The starting design is an antibody Fv against an MmcQ/YjbR family DNA-binding protein from Sphingomonas. Its heavy CDR2 lies against a target helix, its heavy CDR3 reaches a nearby loop, and both chains hold the target's C-terminal tail.

Target: MTDVSPVLARVRAVALLLPDVEERTQDGHSFVVGDAAFVRVRDGENGAAVVQVLDDVHHWADVAIGADTDWTLVEDRIAHSWELAAPRDLLEAGGR

Starting design: VH: QVQLVQSGAEVKKPGASVKVSCKASGYGFTLLRLHWVRQAPGQGLEWMGYIFPATDSTSYHQNFKDRVTMTRDTSISTAYMELSRLRSDDTAVYYCARASQGKEALFALDIWGQGTTVTVSS VL: DIVMSQSPSSLSASVGDRVTITCKSSQSIFFERLNKNALAWYQQKPGKSPKLLIYWASNRASGVPDRFSGSGSGTDFTLTISSLQPEDFATYYCQQSYKSWTFGQGTKLEIK

Modelled complex:
Amino acid sequence: MTDVSPVLARVRAVALLLPDVEERTQDGHSFVVGDAAFVRVRDGENGAAVVQVLDDVHHWADVAIGADTDWTLVEDRIAHSWELAAPRDLLEAGGR
Amino acid sequence: QVQLVQSGAEVKKPGASVKVSCKASGYGFTLLRLHWVRQAPGQGLEWMGYIFPATDSTSYHQNFKDRVTMTRDTSISTAYMELSRLRSDDTAVYYCARASQGKEALFALDIWGQGTTVTVSS
Amino acid sequence: DIVMSQSPSSLSASVGDRVTITCKSSQSIFFERLNKNALAWYQQKPGKSPKLLIYWASNRASGVPDRFSGSGSGTDFTLTISSLQPEDFATYYCQQSYKSWTFGQGTKLEIK
């Protein structure tokens, strides 16, 4: 059983390493780049945390979080979601 | 402690390829772009491109686009730069360098590898 | 490519001198989304990897002494060393990250 607070802390640490990211707490906990949300952390059933990211068709998808979570894979999903959501000028900065 | 450790010096003949490795430690390897920059003897710095390890996305400078491939293996936190069809003017020190964290992640290289000397001679 | 032109190509100065190195880009490197100029300065000592000194034109990187400062905007930028020390012998490079990255040709600083 995974409490929201440690999951959120870990997601925050990852998300804030990415360029131009802000945390929004108005509608739960989400992280945005250029006003587009790319990861959000929600309370699920029985107090378990739910992490959601964008998939390749820009739909929200759940990321499995549990005692044996491979956080390297979760971090990759967060970074991929950031790349899907980021404004083109951020993607083009640094030589795109 | 954050560091980038590169593979050892290489001597190659014209027409060959070289693959340089860059092993990262002390930070989340996939989350920061990793750039390749070379320096010919007595010359300045030349940007070659980057890889974003989380997504495997790459961007190459036009001068290298047809000859360079940047890859990574996230299971061992290692990036690779392969340059093909080598010629004598590819003789240089090749550096990997990490983009800085946070808002400046796209704008500066805050950790550099020690460099890998590649010599191309007939 | 955005051309980064440094001046001077080389200079000699004495310990304690104030040194100014300039860098001019062929077009504006002001990144409007972040309200920042996409310019960095690096120091490279012989046989060593470059070391980041300044990012966003004027922000000192961690561990960089206060005597190093950067200024400028748009196309015209400067690196200033306010009181030159013996360990500042190096080549200095500016670099833009607005588009496909380019470096200035370098300024070699020799201490007399």

All structures and binding effects here are computed, so experiments might show otherwise. Numbering is sequential along each chain. Binder residues are marked heavy or light, and all others belong to the target. Each variant is made from and compared with the reference, the best design so far, and its substitutions are carried forward only where stated.

## Heavy A54D

Heavy Ala54 grazes Asp76 and Ala79. What does aspartate do here?

Prediction: The variant is expected to bind far more weakly, and its pose is uncertain. A negative charge beside Asp76 is probably repelled.

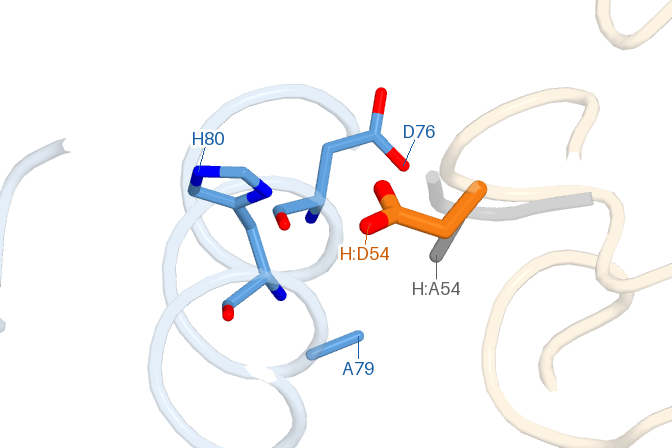
Heavy A54D, with the old side chain gray, the new one orange and target Asp76, Ala79 and His80 blue. Here and below, any dashes link polar atoms that lie close in one sampled model; some don't hold up in repeat predictions, and the text doesn't count them.

## Light K99R

Light Lys99, in CDR3, just reaches Gly95. Does arginine make a difference?

Prediction: Modelled binding is about the same. Arginine brushes Glu92, and heavy Leu31 gains contact with Leu17. Keeping the charge at a marginal contact seems to change little.

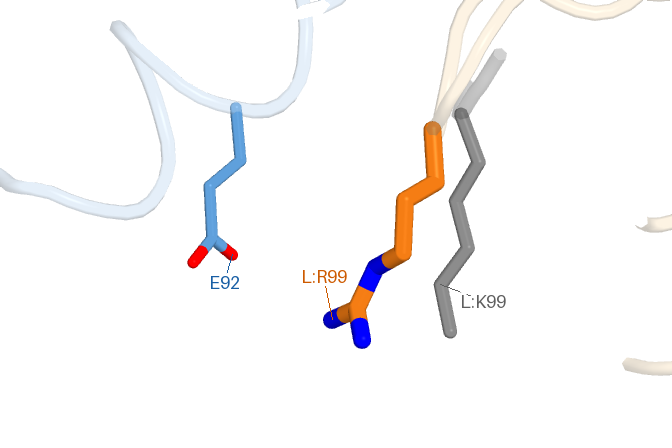
Light K99R with target Glu92.

## Light K99Q

What if the same lysine, at the edge of Gly95, becomes neutral glutamine?

Prediction: Binding is expected to hold steady. Glutamine skims Glu92 and Gly95, and the positive charge appears dispensable.

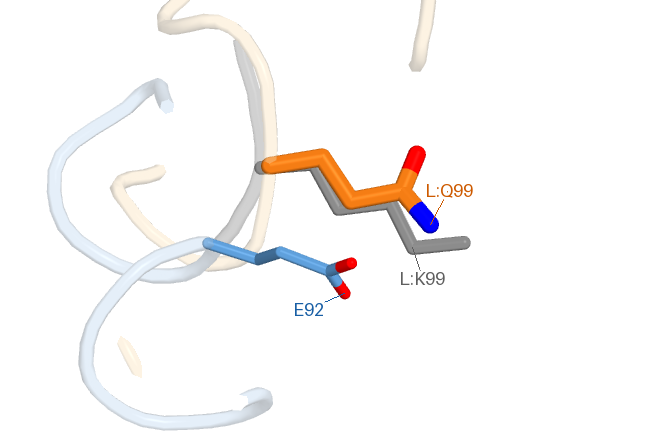
Light K99Q with target Glu92.

## Heavy F52I, light S97V and light K99M

Heavy Phe52 rests against Ala79 and Glu83. Light Ser97 grazes Ala93 and Gly94, and light Lys99 grazes Gly95. How do three aliphatic replacements fare?

Prediction: Together they are expected to hurt, and no reliable pose emerges. Isoleucine may cover the helix less well than a flat ring, but its effect is not isolated.

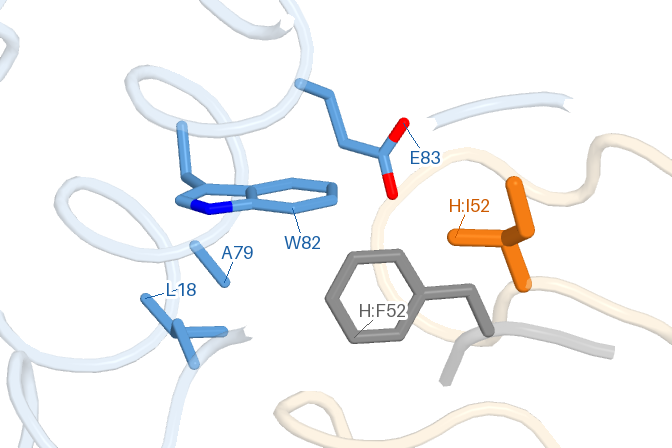
Heavy F52I with target Leu18, Ala79, Trp82 and Glu83.

## Light R33I

Light Arg33, in CDR1, lies along Pro87, Asp89 and Leu90 and forms a salt bridge with Asp89. What happens with isoleucine?

Prediction: Much weaker binding is predicted, with no dependable pose. A short, uncharged side chain cannot form the salt bridge, which likely contributes.

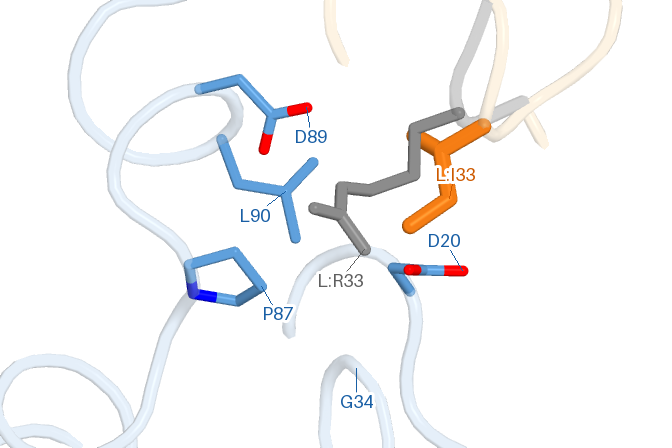
Light R33I, overlaid on the reference pose, with target Pro87, Asp89 and Leu90.

## Light R33L, K99Q and W101H

Light Arg33 pairs with Asp89, light Lys99 skims Gly95, and light Trp101 presses on Gly94. What follows from leucine, glutamine and histidine, respectively?

Prediction: The combination is expected to hurt greatly, and the pose is unresolved. Losing arginine is a plausible cause, since light K99Q alone is neutral, though histidine may contribute.

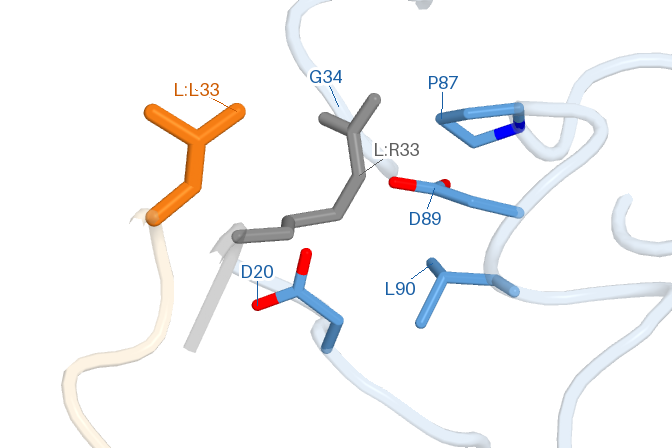
Light R33L, overlaid on the reference pose, with target Pro87, Asp89 and Leu90.

## Heavy T55D

Heavy Thr55 sits against His80 and hydrogen-bonds to Glu83. How does aspartate compare?

Prediction: This variant is predicted to bind more weakly. Its contacts are uncertain, but trading a hydroxyl donor for a negative charge probably suits Glu83 poorly.

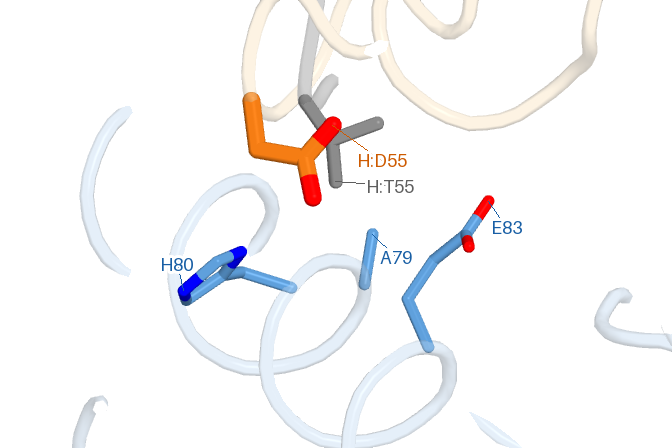
Heavy T55D with target Ala79, His80 and Glu83.

## Heavy L32I, heavy L106Y and light S97V

Heavy Leu32 brushes Leu17, heavy Leu106 leans on Pro19, and light Ser97 grazes Ala93 and Gly94. What do isoleucine, tyrosine and valine bring?

Prediction: Little net change is expected. Heavy Tyr106 still meets Pro19, heavy Ile32 has no lasting contact, and light Val97 skims Ala93. The exposed face of Pro19 seems to accept either leucine or a ring.

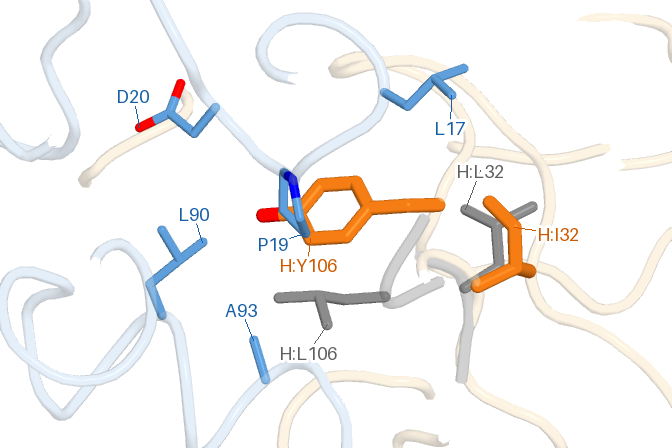
Heavy L106Y and L32I with target Leu17, Pro19 and Ala93.

## Light W101P

Light Trp101, in CDR3, lies against Gly94. What does the much smaller proline do?

Prediction: The substitution is expected to help, and this variant becomes the reference. Proline keeps the Gly94 contact. Elsewhere, heavy Arg33 gains a hydrogen bond to the Leu91 backbone, light Lys99 a salt bridge with Glu92, and heavy Leu31 contact with Leu17. Removing bulk may let the tail settle closer between the chains.

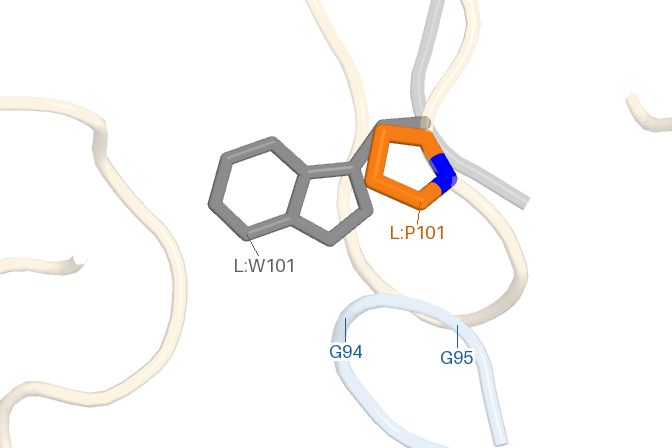
Light W101P with target Gly94 and Gly95.

## Heavy G28T, heavy L32F and light K99Y

Heavy Gly28 and heavy Leu32, in CDR1, have no stable target contact. Light Lys99 now pairs with Glu92 and makes backbone hydrogen bonds with Gly94 and Gly95. How do threonine, phenylalanine and tyrosine fare?

Prediction: The variant is predicted to bind more tightly, and all three substitutions enter the reference. Heavy Thr28 brushes Leu17 and Glu75, heavy Phe32 makes no persistent contact, and light Tyr99 keeps only the Gly95 backbone bond. Heavy Gln101 gains contact with Pro19, while heavy Tyr50 loses Gly94 and heavy Leu106 loses Ala93. These mixed changes neither explain the gain nor single out one substitution.

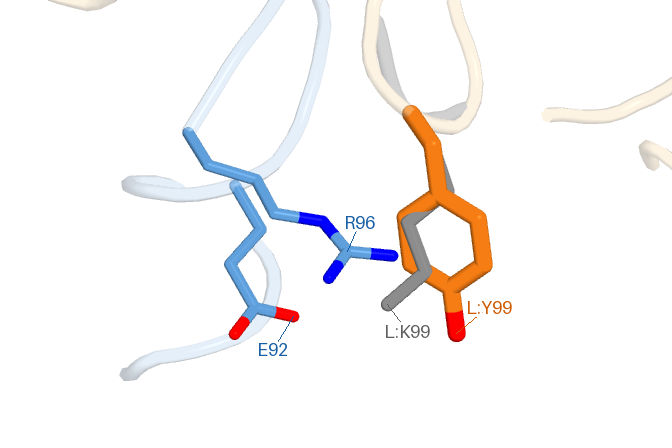
Light K99Y with target Glu92 and Arg96.

## Heavy F52Y

Heavy Phe52 covers Ala79 and Glu83. What does adding a hydroxyl do?

Prediction: It is expected to hurt severely. Tyrosine keeps the Glu83 contact but loses Ala79, suggesting that its polar tip displaces the ring from a snug site.

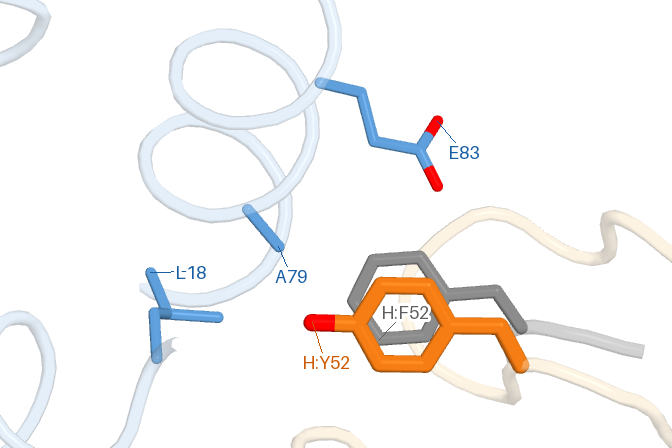
Heavy F52Y with target Leu18, Ala79 and Glu83.

## Heavy T55Y

Heavy Thr55 fits against His80 and Glu83, hydrogen-bonding to the latter. How does tyrosine compare?

Prediction: Modelled binding is far weaker. Tyrosine only grazes His80, and the hydrogen bond disappears, probably because the long ring puts its hydroxyl out of position.

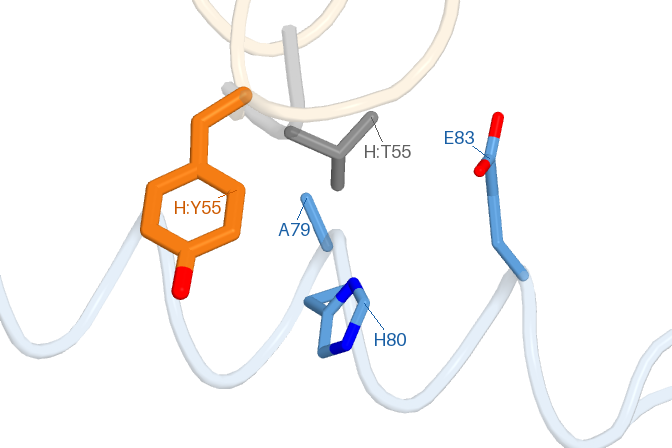
Heavy T55Y with target Ala79, His80 and Glu83.

## Light A38L

Light Ala38, in CDR1, has no regular contact with the target. Does leucine change anything?

Prediction: Tighter binding is expected, and the substitution joins the reference. Leucine just reaches Ala93. That contact explains little by itself, but the larger side chain may fill space and support neighboring loops.

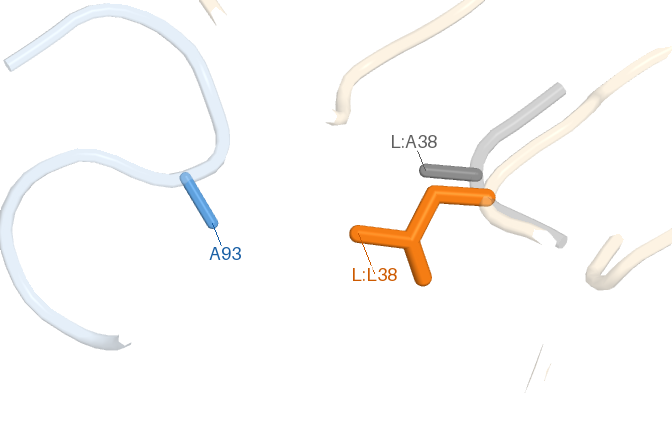
Light A38L with target Ala93.

## Light R33K

Light Arg33 still spans Pro87, Asp89 and Leu90, with its salt bridge intact. What happens with lysine, also positive?

Prediction: The variant is predicted to bind much more weakly. Lysine retains the contact and salt bridge with Asp89 but loses Pro87 and Leu90. Taken with the isoleucine result, this suggests that arginine's reach and flat end matter along with its charge.

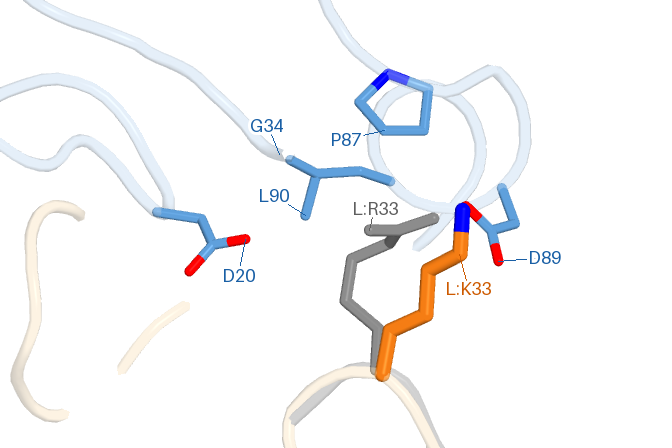
Light R33K with target Pro87, Asp89 and Leu90.

## Heavy T55R, heavy Q101F and light R33I

Heavy Thr55 meets Ala79 and His80 and hydrogen-bonds to Glu83. Heavy Gln101 touches Pro19 and bonds to the Leu17 backbone, while light Arg33 pairs with Asp89. What do arginine, phenylalanine and isoleucine do together?

Prediction: They are expected to hurt greatly, leaving no trustworthy pose. Light R33I alone is very damaging in the starting design and may suffice here, so the other two cannot be judged separately.

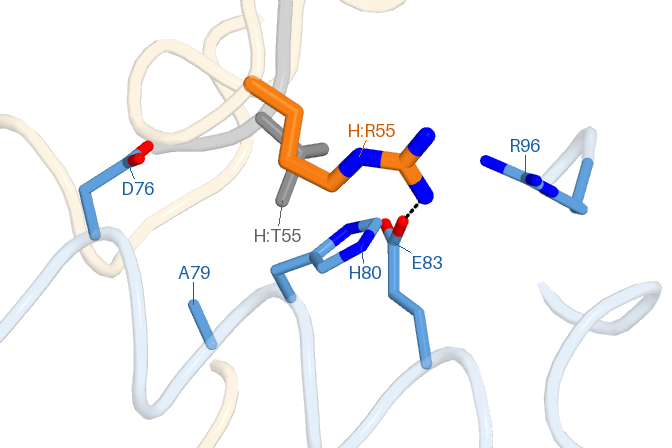
Heavy T55R with target Asp76, Ala79, His80 and Glu83.

## What the target favors

The best design carries heavy G28T and L32F with light A38L, K99Y and W101P. It is predicted to bind far more tightly than the starting design, with a confidently modelled interface.

Final design: VH: QVQLVQSGAEVKKPGASVKVSCKASGYTFTLFRLHWVRQAPGQGLEWMGYIFPATDSTSYHQNFKDRVTMTRDTSISTAYMELSRLRSDDTAVYYCARASQGKEALFALDIWGQGTTVTVSS VL: DIVMSQSPSSLSASVGDRVTITCKSSQSIFFERLNKNLLAWYQQKPGKSPKLLIYWASNRASGVPDRFSGSGSGTDFTLTISSLQPEDFATYYCQQSYYSPTFGQGTKLEIK

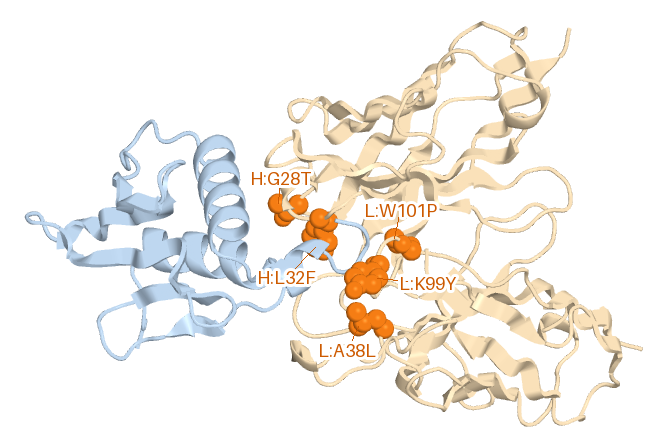
The final complex, with the target pale blue, the binder pale orange and side chains that differ from the start as orange spheres.

Along the helix from Asp76 to Glu83, the predictions favor phenylalanine at heavy 52, a small neutral residue at heavy 54, and short hydroxyl side chains bonding to Glu83, as heavy Thr55 and heavy Ser57 do. Around Asp89, they favor arginine at light 33, which supplies both packing and a salt bridge.

The glycine-rich tail is held largely through its backbone, and the predictions prefer compact proline at light 101 and leucine at light 38. Light 99 accepts varied side chains, and heavy 106 appears to take leucine or tyrosine against Pro19.

The choices to avoid are aspartate at heavy 54 or 55, tyrosine at heavy 52 or 55, and replacing light Arg33, even with lysine.